The target is a helix-turn-helix type 11 domain-containing protein from Archaea: MLISIKMNVETKLKIFGMINENDLIGLSIRSIMRKSGLPKSTIQDYVRGLENVGKIKRIIRRGKRYYVGSAHYIK

The starting antibody Fv, numbered sequentially along each chain, is: VH: EVQLVESGGGLIQPGGSLRLSCVVSGFTVSNNLMSWIRQAPGKGLEWVSVIFVAGGTSYADSVKGRFTISRDSSQNTLYLQMNSLRAEDTAVYYCARDADPRNAWGQGTLVTVSS VL: DIQMTQSPSPLSASVGDRVTITCQASQDISSELNWYQQKPGKAPKLLIHDASSLGAGVPSRFSGSGSGTDFTFTISSLQPEDIATYYCQQLYSNSHTFGGGTKVEIK

Folding the sequences together gives this model.
Amino acid sequence: MLISIKMNVETKLKIFGMINENDLIGLSIRSIMRKSGLPKSTIQDYVRGLENVGKIKRIIRRGKRYYVGSAHYIK
Amino acid sequence: EVQLVESGGGLIQPGGSLRLSCVVSGFTVSNNLMSWIRQAPGKGLEWVSVIFVAGGTSYADSVKGRFTISRDSSQNTLYLQMNSLRAEDTAVYYCARDADPRNAWGQGTLVTVSS
Amino acid sequence: DIQMTQSPSPLSASVGDRVTITCQASQDISSELNWYQQKPGKAPKLLIHDASSLGAGVPSRFSGSGSGTDFTFTISSLQPEDIATYYCQQLYSNSHTFGGGTKVEIK
């Protein structure tokens, strides 16, 4: 039985919660770093994991990348 | 509807301690960067402390070692424990959702440190 | 810590004037700067975030610009309700320091 040690479940839930509460606005990687207090590489790993399982979506706004909760994504 | 309500301010002697509370509704404290900001009477805004979503903290040099920011997810409440109070700590203390485009500040609670 | 220097303070202007407030950081803070308005007896209100992005519900007469160390906040046509003190705040470091404030008065 392989347990994923790469991601802390509590921290992942907090990062998702943070992104999801910013519904229509979305958060950039820098904003997630600033709010979480975590390094860039750690945030990139959590964000990729959340995106891969469909909890968050990437959007492009004026050439910049933001992440929104999938329930708030507007096509 | 977002509300932040500070409490626990009052009159205290130098060297005393107070615990400020900020009860939040309309968003989750532990999902947000939360801060304390203070304003001495007739003066400008002074950042005091933040607590990051992942649990790290940061303090202004003027309060480091004396003040402790904390939160309680079950009560959706932010705290500021203030020890070894000095006259220069006299201010209105605001809690705020920091670094967020949606403005969210409390009304403030007055702390007066006087002998 | 990063020092934030605001000017002018105070500032007197007439209704309809273009008002400009500047903020200088002691080091490069990229675009990680907010502008707040505070009216007497009230908590501050966020007007501009990330140097130039208008906050929700904020009138378009308010704007911000700059990056690096020099930042500008502008009211394109001063209204009577804009009498307030304005603050910049850097969010680049973990110590979210404020500028000293600029009190805007109607002359």
């Amino acid at each position: 039985m392989l347990i994923s040690i790469k991601m802390n479940v509590e921290t992942k839930l907090k990062i998702f919660g943070m992104i999801n509460e910013n519904d229509l606005i979305g958060l950039s990687i820098r904003s997630i770093m600033r709010k979480s207090g975590l390094p860039k590489s750690t945030i990139q790993d959590y964000v990729r994991g959340l995106e891969n399982v469909g909890k968050i979506k990437r959007i492009i706004r004026r050439g910049k990348r933001y992440y929104v909760g999938s329930a708030h994504y507007i096509k | 509807e977002v509300q932040l309500v500070e409490s626990g301010g009052g009159l205290i002697q130098p060297g005393g301690s107070l615990r400020l509370s900020c009860v939040v509704s309309g968003f989750t404290v532990s999902n947000n960067l939360m801060s304390w900001i203070r304003q001495a009477p007739g003066k400008g805004l002074e950042w005091v402390s933040v607590i990051f979503v992942a649990g790290g903290t940061s303090y202004a040099d003027s309060v480091k070692g004396r003040f402790t920011i904390s939160r309680d997810s079950s009560q959706n409440t932010l705290y500021l424990q203030m020890n070894s109070l000095r006259a220069e700590d006299t201010a209105v203390y605001y809690c705020a959702r920091d670094a967020d485009p949606r403005n969210a500040w409390g009304q403030g609670t007055l702390v007066t440190v006087s002998s | 810590d990063i020092q934030m220097t605001q000017s002018p303070s105070p500032l007197s202007a007439s209704v309809g004037d273009r008002v400009t407030i500047t903020c200088q950081a002691s080091q490069d803070i990229s675009s990680e700067l907010n502008w707040y308005q505070q009216k007497p007896g009230k908590a501050p209100k966020l007007l501009i975030h990330d140097a130039s992005s208008l906050g929700a519900g904020v009138p378009s007469r308010f704007s911000g610009s700059g990056s690096g160390t020099d930042f500008t906040f502008t009211i394109s046509s001063l209204q009577p309700e804009d009498i307030a003190t304005y603050y910049c705040q850097q969010l680049y470091s973990n110590s979210h320091t404020f500028g000293g404030g600029t009190k805007v008065e109607i002359k």

All structures and outcomes here are computed predictions, and none has been checked by experiment.

What does heavy-chain Ala54Ile do, given that the alanine touches target Leu38 and shares a backbone hydrogen bond with target Ser36? The replacement is predicted to be harmless but no real help, so the starting design remains the baseline. Isoleucine rests against both residues without the hydrogen bond, perhaps trading it for extra packing.

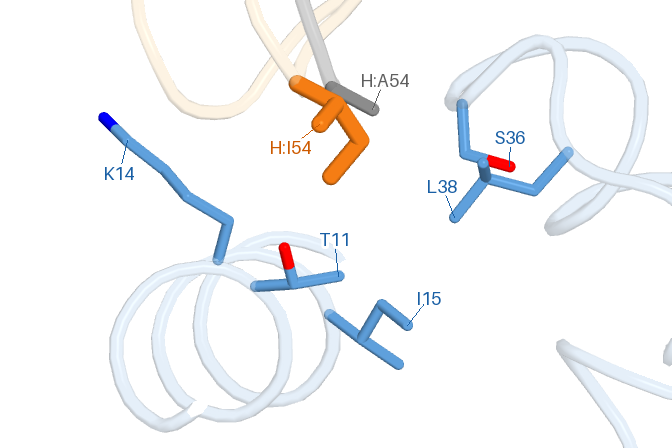
Heavy-chain Ala54Ile near target Lys14, Ser36 and Leu38, with the old side chain gray, the new one orange and target residues blue. Each close-up shows one of several predicted models, with close polar atoms joined by dashes; only those that persist from model to model count as bonds in the text.

Heavy-chain Ser30 has no lasting contact with the target, so how does Ser30Pro fare? Predicted binding is essentially unchanged, and the baseline stays. Proline only grazes target Lys14, probably too lightly to matter.

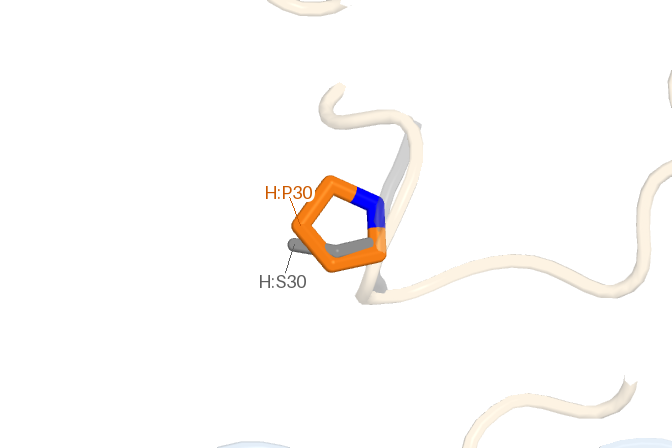
Heavy-chain Ser30Pro, with no target residue near enough to draw.

What follows from heavy-chain Phe52Lys, where the ring lies against target Ser36 and Gly37? It is predicted to weaken binding and is dropped. Lysine keeps the Ser36 contact but loses Gly37. A flat ring likely covers these small residues better than a flexible, charged chain.

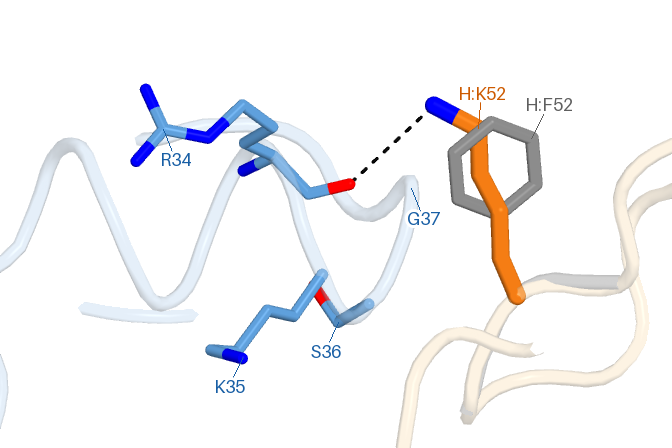
Heavy-chain Phe52Lys beside target Arg34, Lys35, Ser36 and Gly37.

Heavy-chain Leu33 leans on target Lys35; what is the effect of Leu33Glu? This variant is expected to be a much weaker binder, so leucine stays. No reliable bound arrangement emerges, leaving no contacts to interpret. Although glutamate can pair with lysine, this spot may need nonpolar packing along the lysine's hydrocarbon stem.

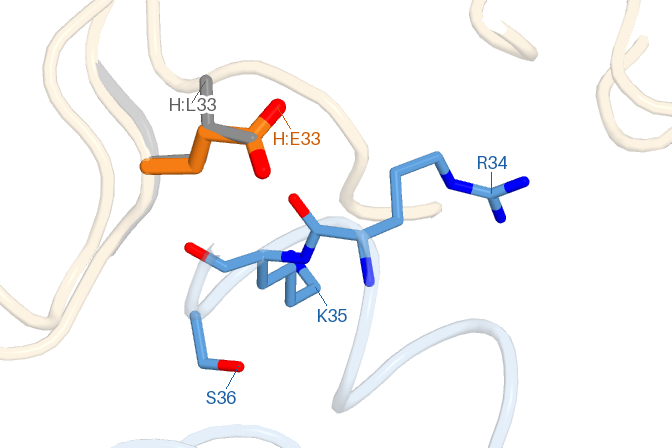
Heavy-chain Leu33Glu overlaid on the baseline pose, near target Arg34, Lys35 and Ser36.

Light-chain Glu32 forms salt bridges with target Arg30 and Arg34, so what happens with Glu32Tyr? The replacement is predicted to be severely damaging and is not kept. The antibody can no longer be placed with confidence, plausibly because a neutral ring cannot balance the arginines' charge.

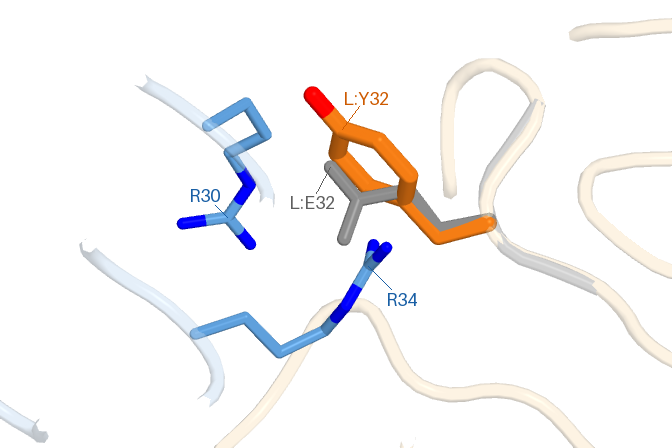
Light-chain Glu32Tyr overlaid on the baseline pose, beside target Arg30 and Arg34.

How does light-chain Glu32Gln compare with the glutamate that bridges those target arginines? It is predicted to weaken binding greatly, and the baseline holds. The bound position is again uncertain. Glutamine has nearly the shape of glutamate and can still form hydrogen bonds, which points to the negative charge as the important feature.

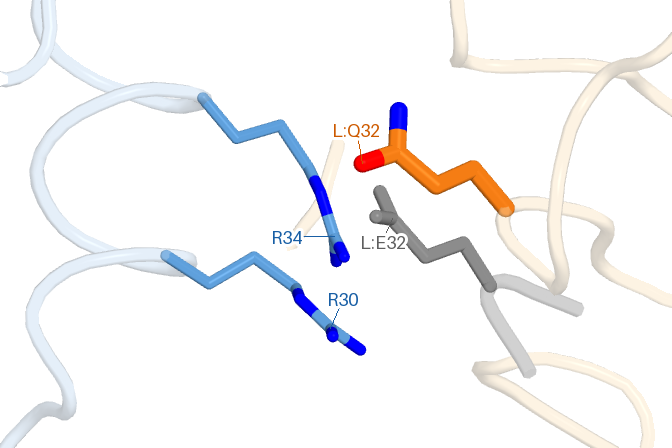
Light-chain Glu32Gln with target Arg30 and Arg34.

What comes of heavy-chain Pro101Tyr, at a CDR-H3 position with no consistent target contact? It is predicted to strengthen binding and becomes the baseline. Tyrosine settles against target Leu24 and Ile25, and covering these nonpolar side chains is a likely source of the gain.

The surroundings shift too. Heavy-chain Asp98 gains a salt bridge to target Lys35, and light-chain Leu91 meets target Arg34. Heavy-chain Ala99 loses its contacts with both of those target residues, while heavy-chain Arg102 loses its hydrogen bond to the backbone of target Glu21. The benefit may reflect this whole rearrangement.

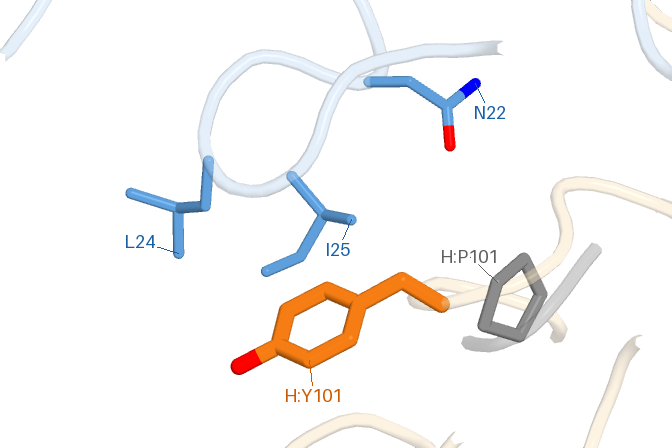
Heavy-chain Pro101Tyr next to target Asn22, Leu24 and Ile25.

In this baseline, heavy-chain Asn31 touches target Gly17 and hydrogen-bonds to target Glu21; what does Asn31Tyr bring? The replacement is predicted to be advantageous and joins heavy-chain Tyr101 in the baseline. The hydrogen bond goes, but the ring spans target Lys14, Gly17 and Glu21. Glycine leaves an opening on the helix surface that a broad ring probably fills well. Meanwhile, Tyr101 gains a hydrogen bond to target Asn22, and light-chain Leu91 parts from target Arg34.

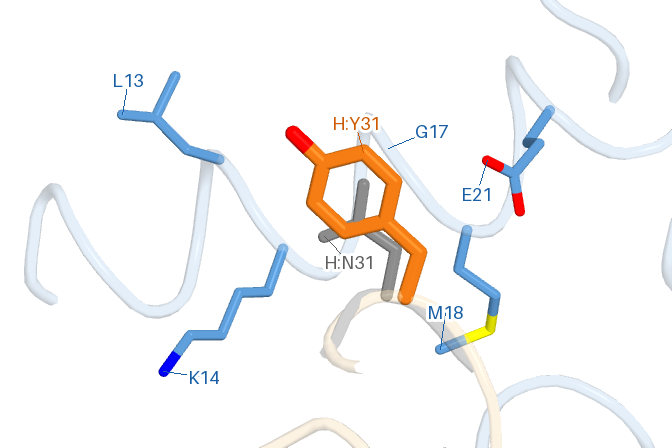
Heavy-chain Asn31Tyr alongside target Lys14, Gly17, Met18 and Glu21.

What if heavy-chain Leu33Arg replaces the leucine resting on target Lys35? A weaker binder is expected, and the variant is set aside. Arginine still touches Lys35 and adds a hydrogen bond to the backbone of target Arg34, but it also sits near that residue's positive charge. Heavy-chain Asp98 loses its salt bridge to Lys35. Repulsion and the lost pairing seem to outweigh the new bond.

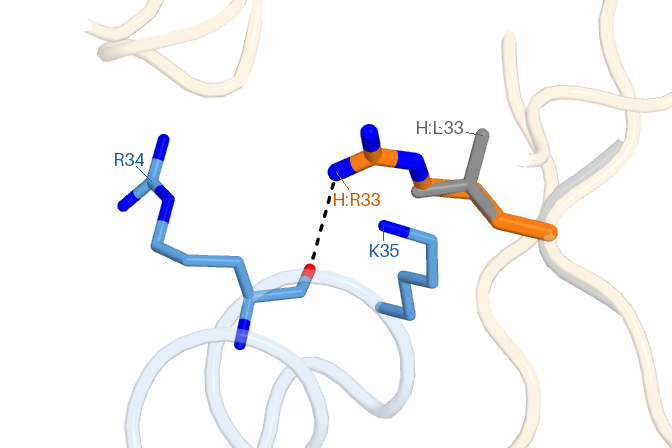
Heavy-chain Leu33Arg near target Arg34 and Lys35.

Heavy-chain Phe27 just brushes target Glu21, so what does Phe27Trp change? It is predicted to be tolerated, with no clear gain, and the baseline keeps phenylalanine. Tryptophan makes the same faint contact, suggesting that its extra surface goes unused.

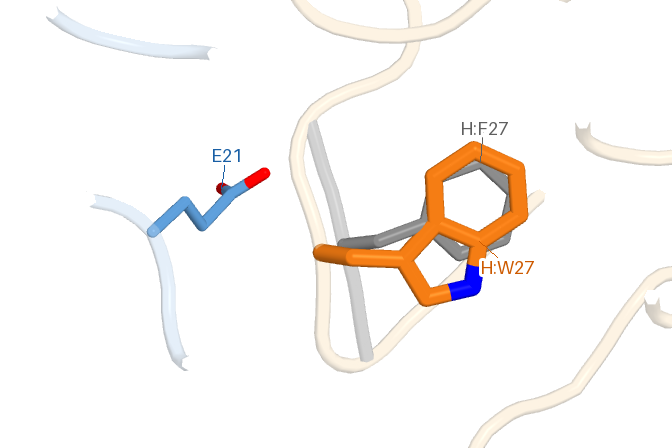
Heavy-chain Phe27Trp with target Glu21.

How does heavy-chain Ala54Asn fare, where alanine contacts target Leu38 and bonds to the backbone of target Ser36? It is predicted to be very harmful, so alanine remains. Asparagine preserves the backbone bond and touches target Ser36, Gly37 and Leu38, while light-chain Leu91 regains target Arg34. These contacts do not explain the loss. Since isoleucine is tolerated here, the cost of burying a polar group is a better guess than size alone.

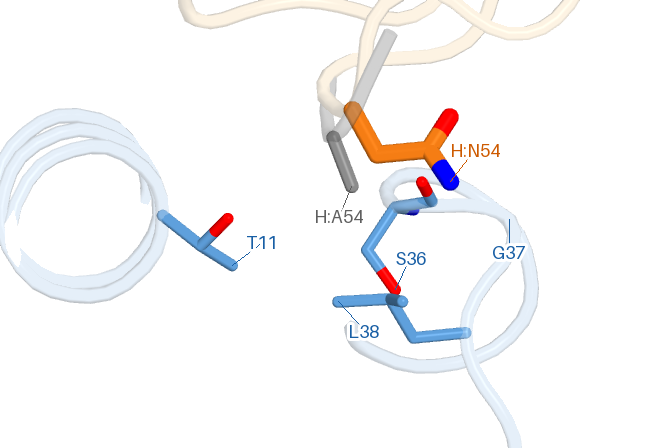
Heavy-chain Ala54Asn among target Thr11, Ser36, Gly37 and Leu38.

Heavy-chain Asn32 hydrogen-bonds to target Glu21; what results from Asn32Arg? Binding is predicted to weaken, leaving the baseline as it is. Arginine forms a salt bridge with Glu21 and bonds to its backbone, and heavy-chain Ala99 recovers a backbone hydrogen bond to target Lys35. However, heavy-chain Asp98 and Asp100 both lose their salt bridges to Lys35, and heavy-chain Tyr101 loses its bond to target Asn22. The local gain apparently costs too much in CDR-H3.

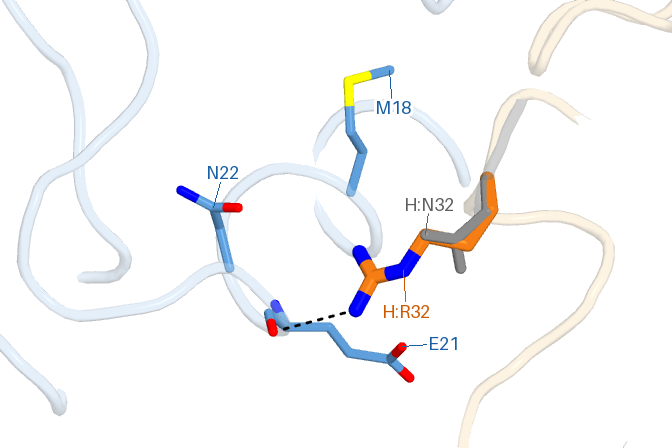
Heavy-chain Asn32Arg beside target Met18, Glu21 and Asn22.

What does light-chain Glu32Trp do at the position paired with target Arg30 and Arg34? The variant is expected to be a far weaker binder and is discarded. It yields no dependable model of the complex. Tryptophan can stack against arginine, but that seems no substitute for an opposite charge here.

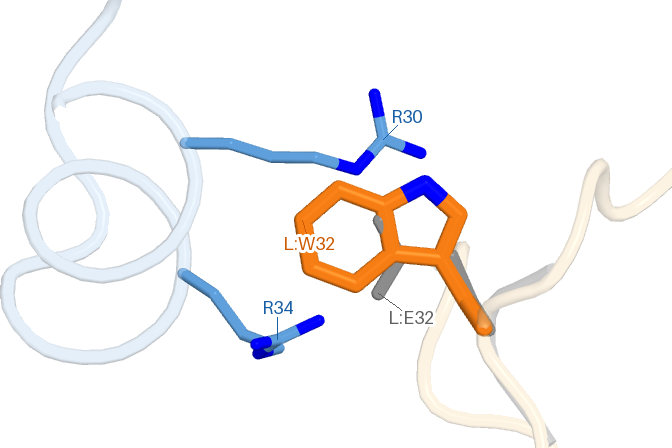
Light-chain Glu32Trp overlaid on the baseline pose, near target Arg30 and Arg34.

Heavy-chain Tyr31 lies across target Lys14, Gly17 and Glu21, so how does Tyr31Met compare? It is predicted to be harmful, and tyrosine is retained. Methionine reaches only Gly17, although heavy-chain Arg97 gains a salt bridge to Glu21. This supports the idea that the ring's breadth matters along this helix.

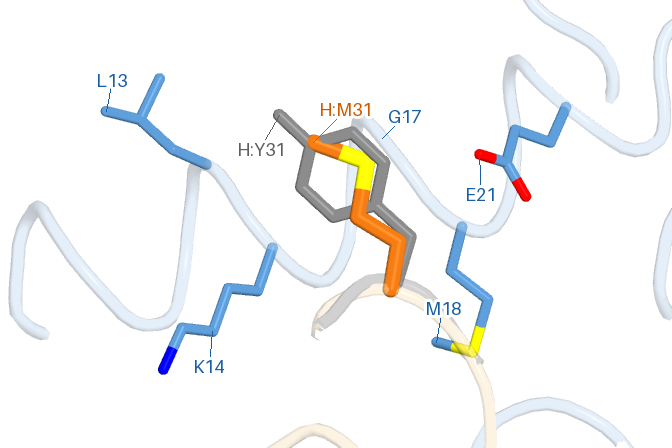
Heavy-chain Tyr31Met alongside target Lys14, Gly17, Met18 and Glu21.

What happens when light-chain Glu32Phe replaces the salt-bridge partner of target Arg30 and Arg34? Predicted binding weakens sharply, and glutamate stays. The binding geometry cannot be settled. As with tyrosine, glutamine and tryptophan, the missing negative charge is the likeliest cause.

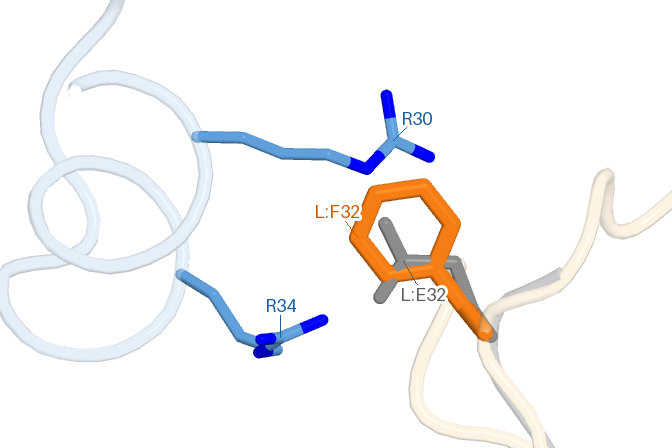
Light-chain Glu32Phe overlaid on the baseline pose, with target Arg30 and Arg34.

The best design overall carries heavy-chain Asn31Tyr+Pro101Tyr, has a confidently modelled interface and is expected to be a much stronger binder than the start. Its sequence is: VH: EVQLVESGGGLIQPGGSLRLSCVVSGFTVSYNLMSWIRQAPGKGLEWVSVIFVAGGTSYADSVKGRFTISRDSSQNTLYLQMNSLRAEDTAVYYCARDADYRNAWGQGTLVTVSS VL: DIQMTQSPSPLSASVGDRVTITCQASQDISSELNWYQQKPGKAPKLLIHDASSLGAGVPSRFSGSGSGTDFTFTISSLQPEDIATYYCQQLYSNSHTFGGGTKVEIK

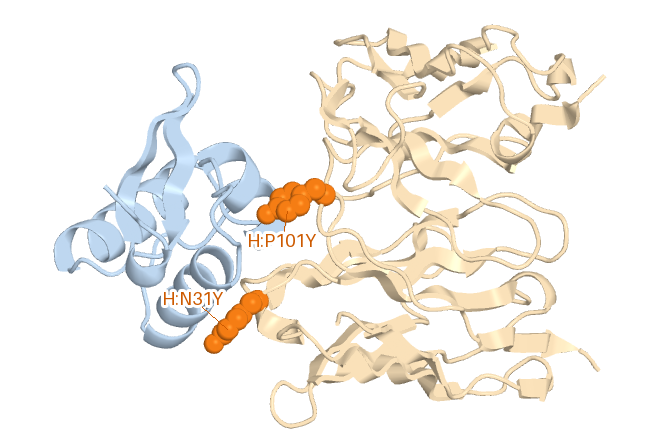
The whole final complex, with the target pale blue, the binder pale orange and the side chains changed by heavy-chain Asn31Tyr+Pro101Tyr as orange spheres.

Against this target, the predictions favor acidic side chains facing the basic helix. Light-chain Glu32 pairs with target Arg30 and Arg34, light-chain Asp50 with Arg34, and heavy-chain Asp98 and Asp100 with target Lys35, though only Glu32 is probed by replacement. They also favor tyrosine at heavy-chain 31, covering the helix around target Gly17, and at heavy-chain 101, where in the final model it touches target Ile25 and hydrogen-bonds to target Asn22 and Asp23.

Along target Lys35 to Leu38, the preferred surface is nonpolar: heavy-chain Leu33, Phe52, Val53 and Ala54, with the latter two adding backbone hydrogen bonds. Target Glu21 is met by the small polar heavy-chain residues Thr28 and Asn32. The predictions argue against neutralizing light-chain Glu32, putting charge at heavy-chain 33, or placing lysine at heavy-chain 52, asparagine at 54, methionine at 31 or arginine at 32. An added contact is not expected to help when it comes at the expense of the salt bridges to target Lys35.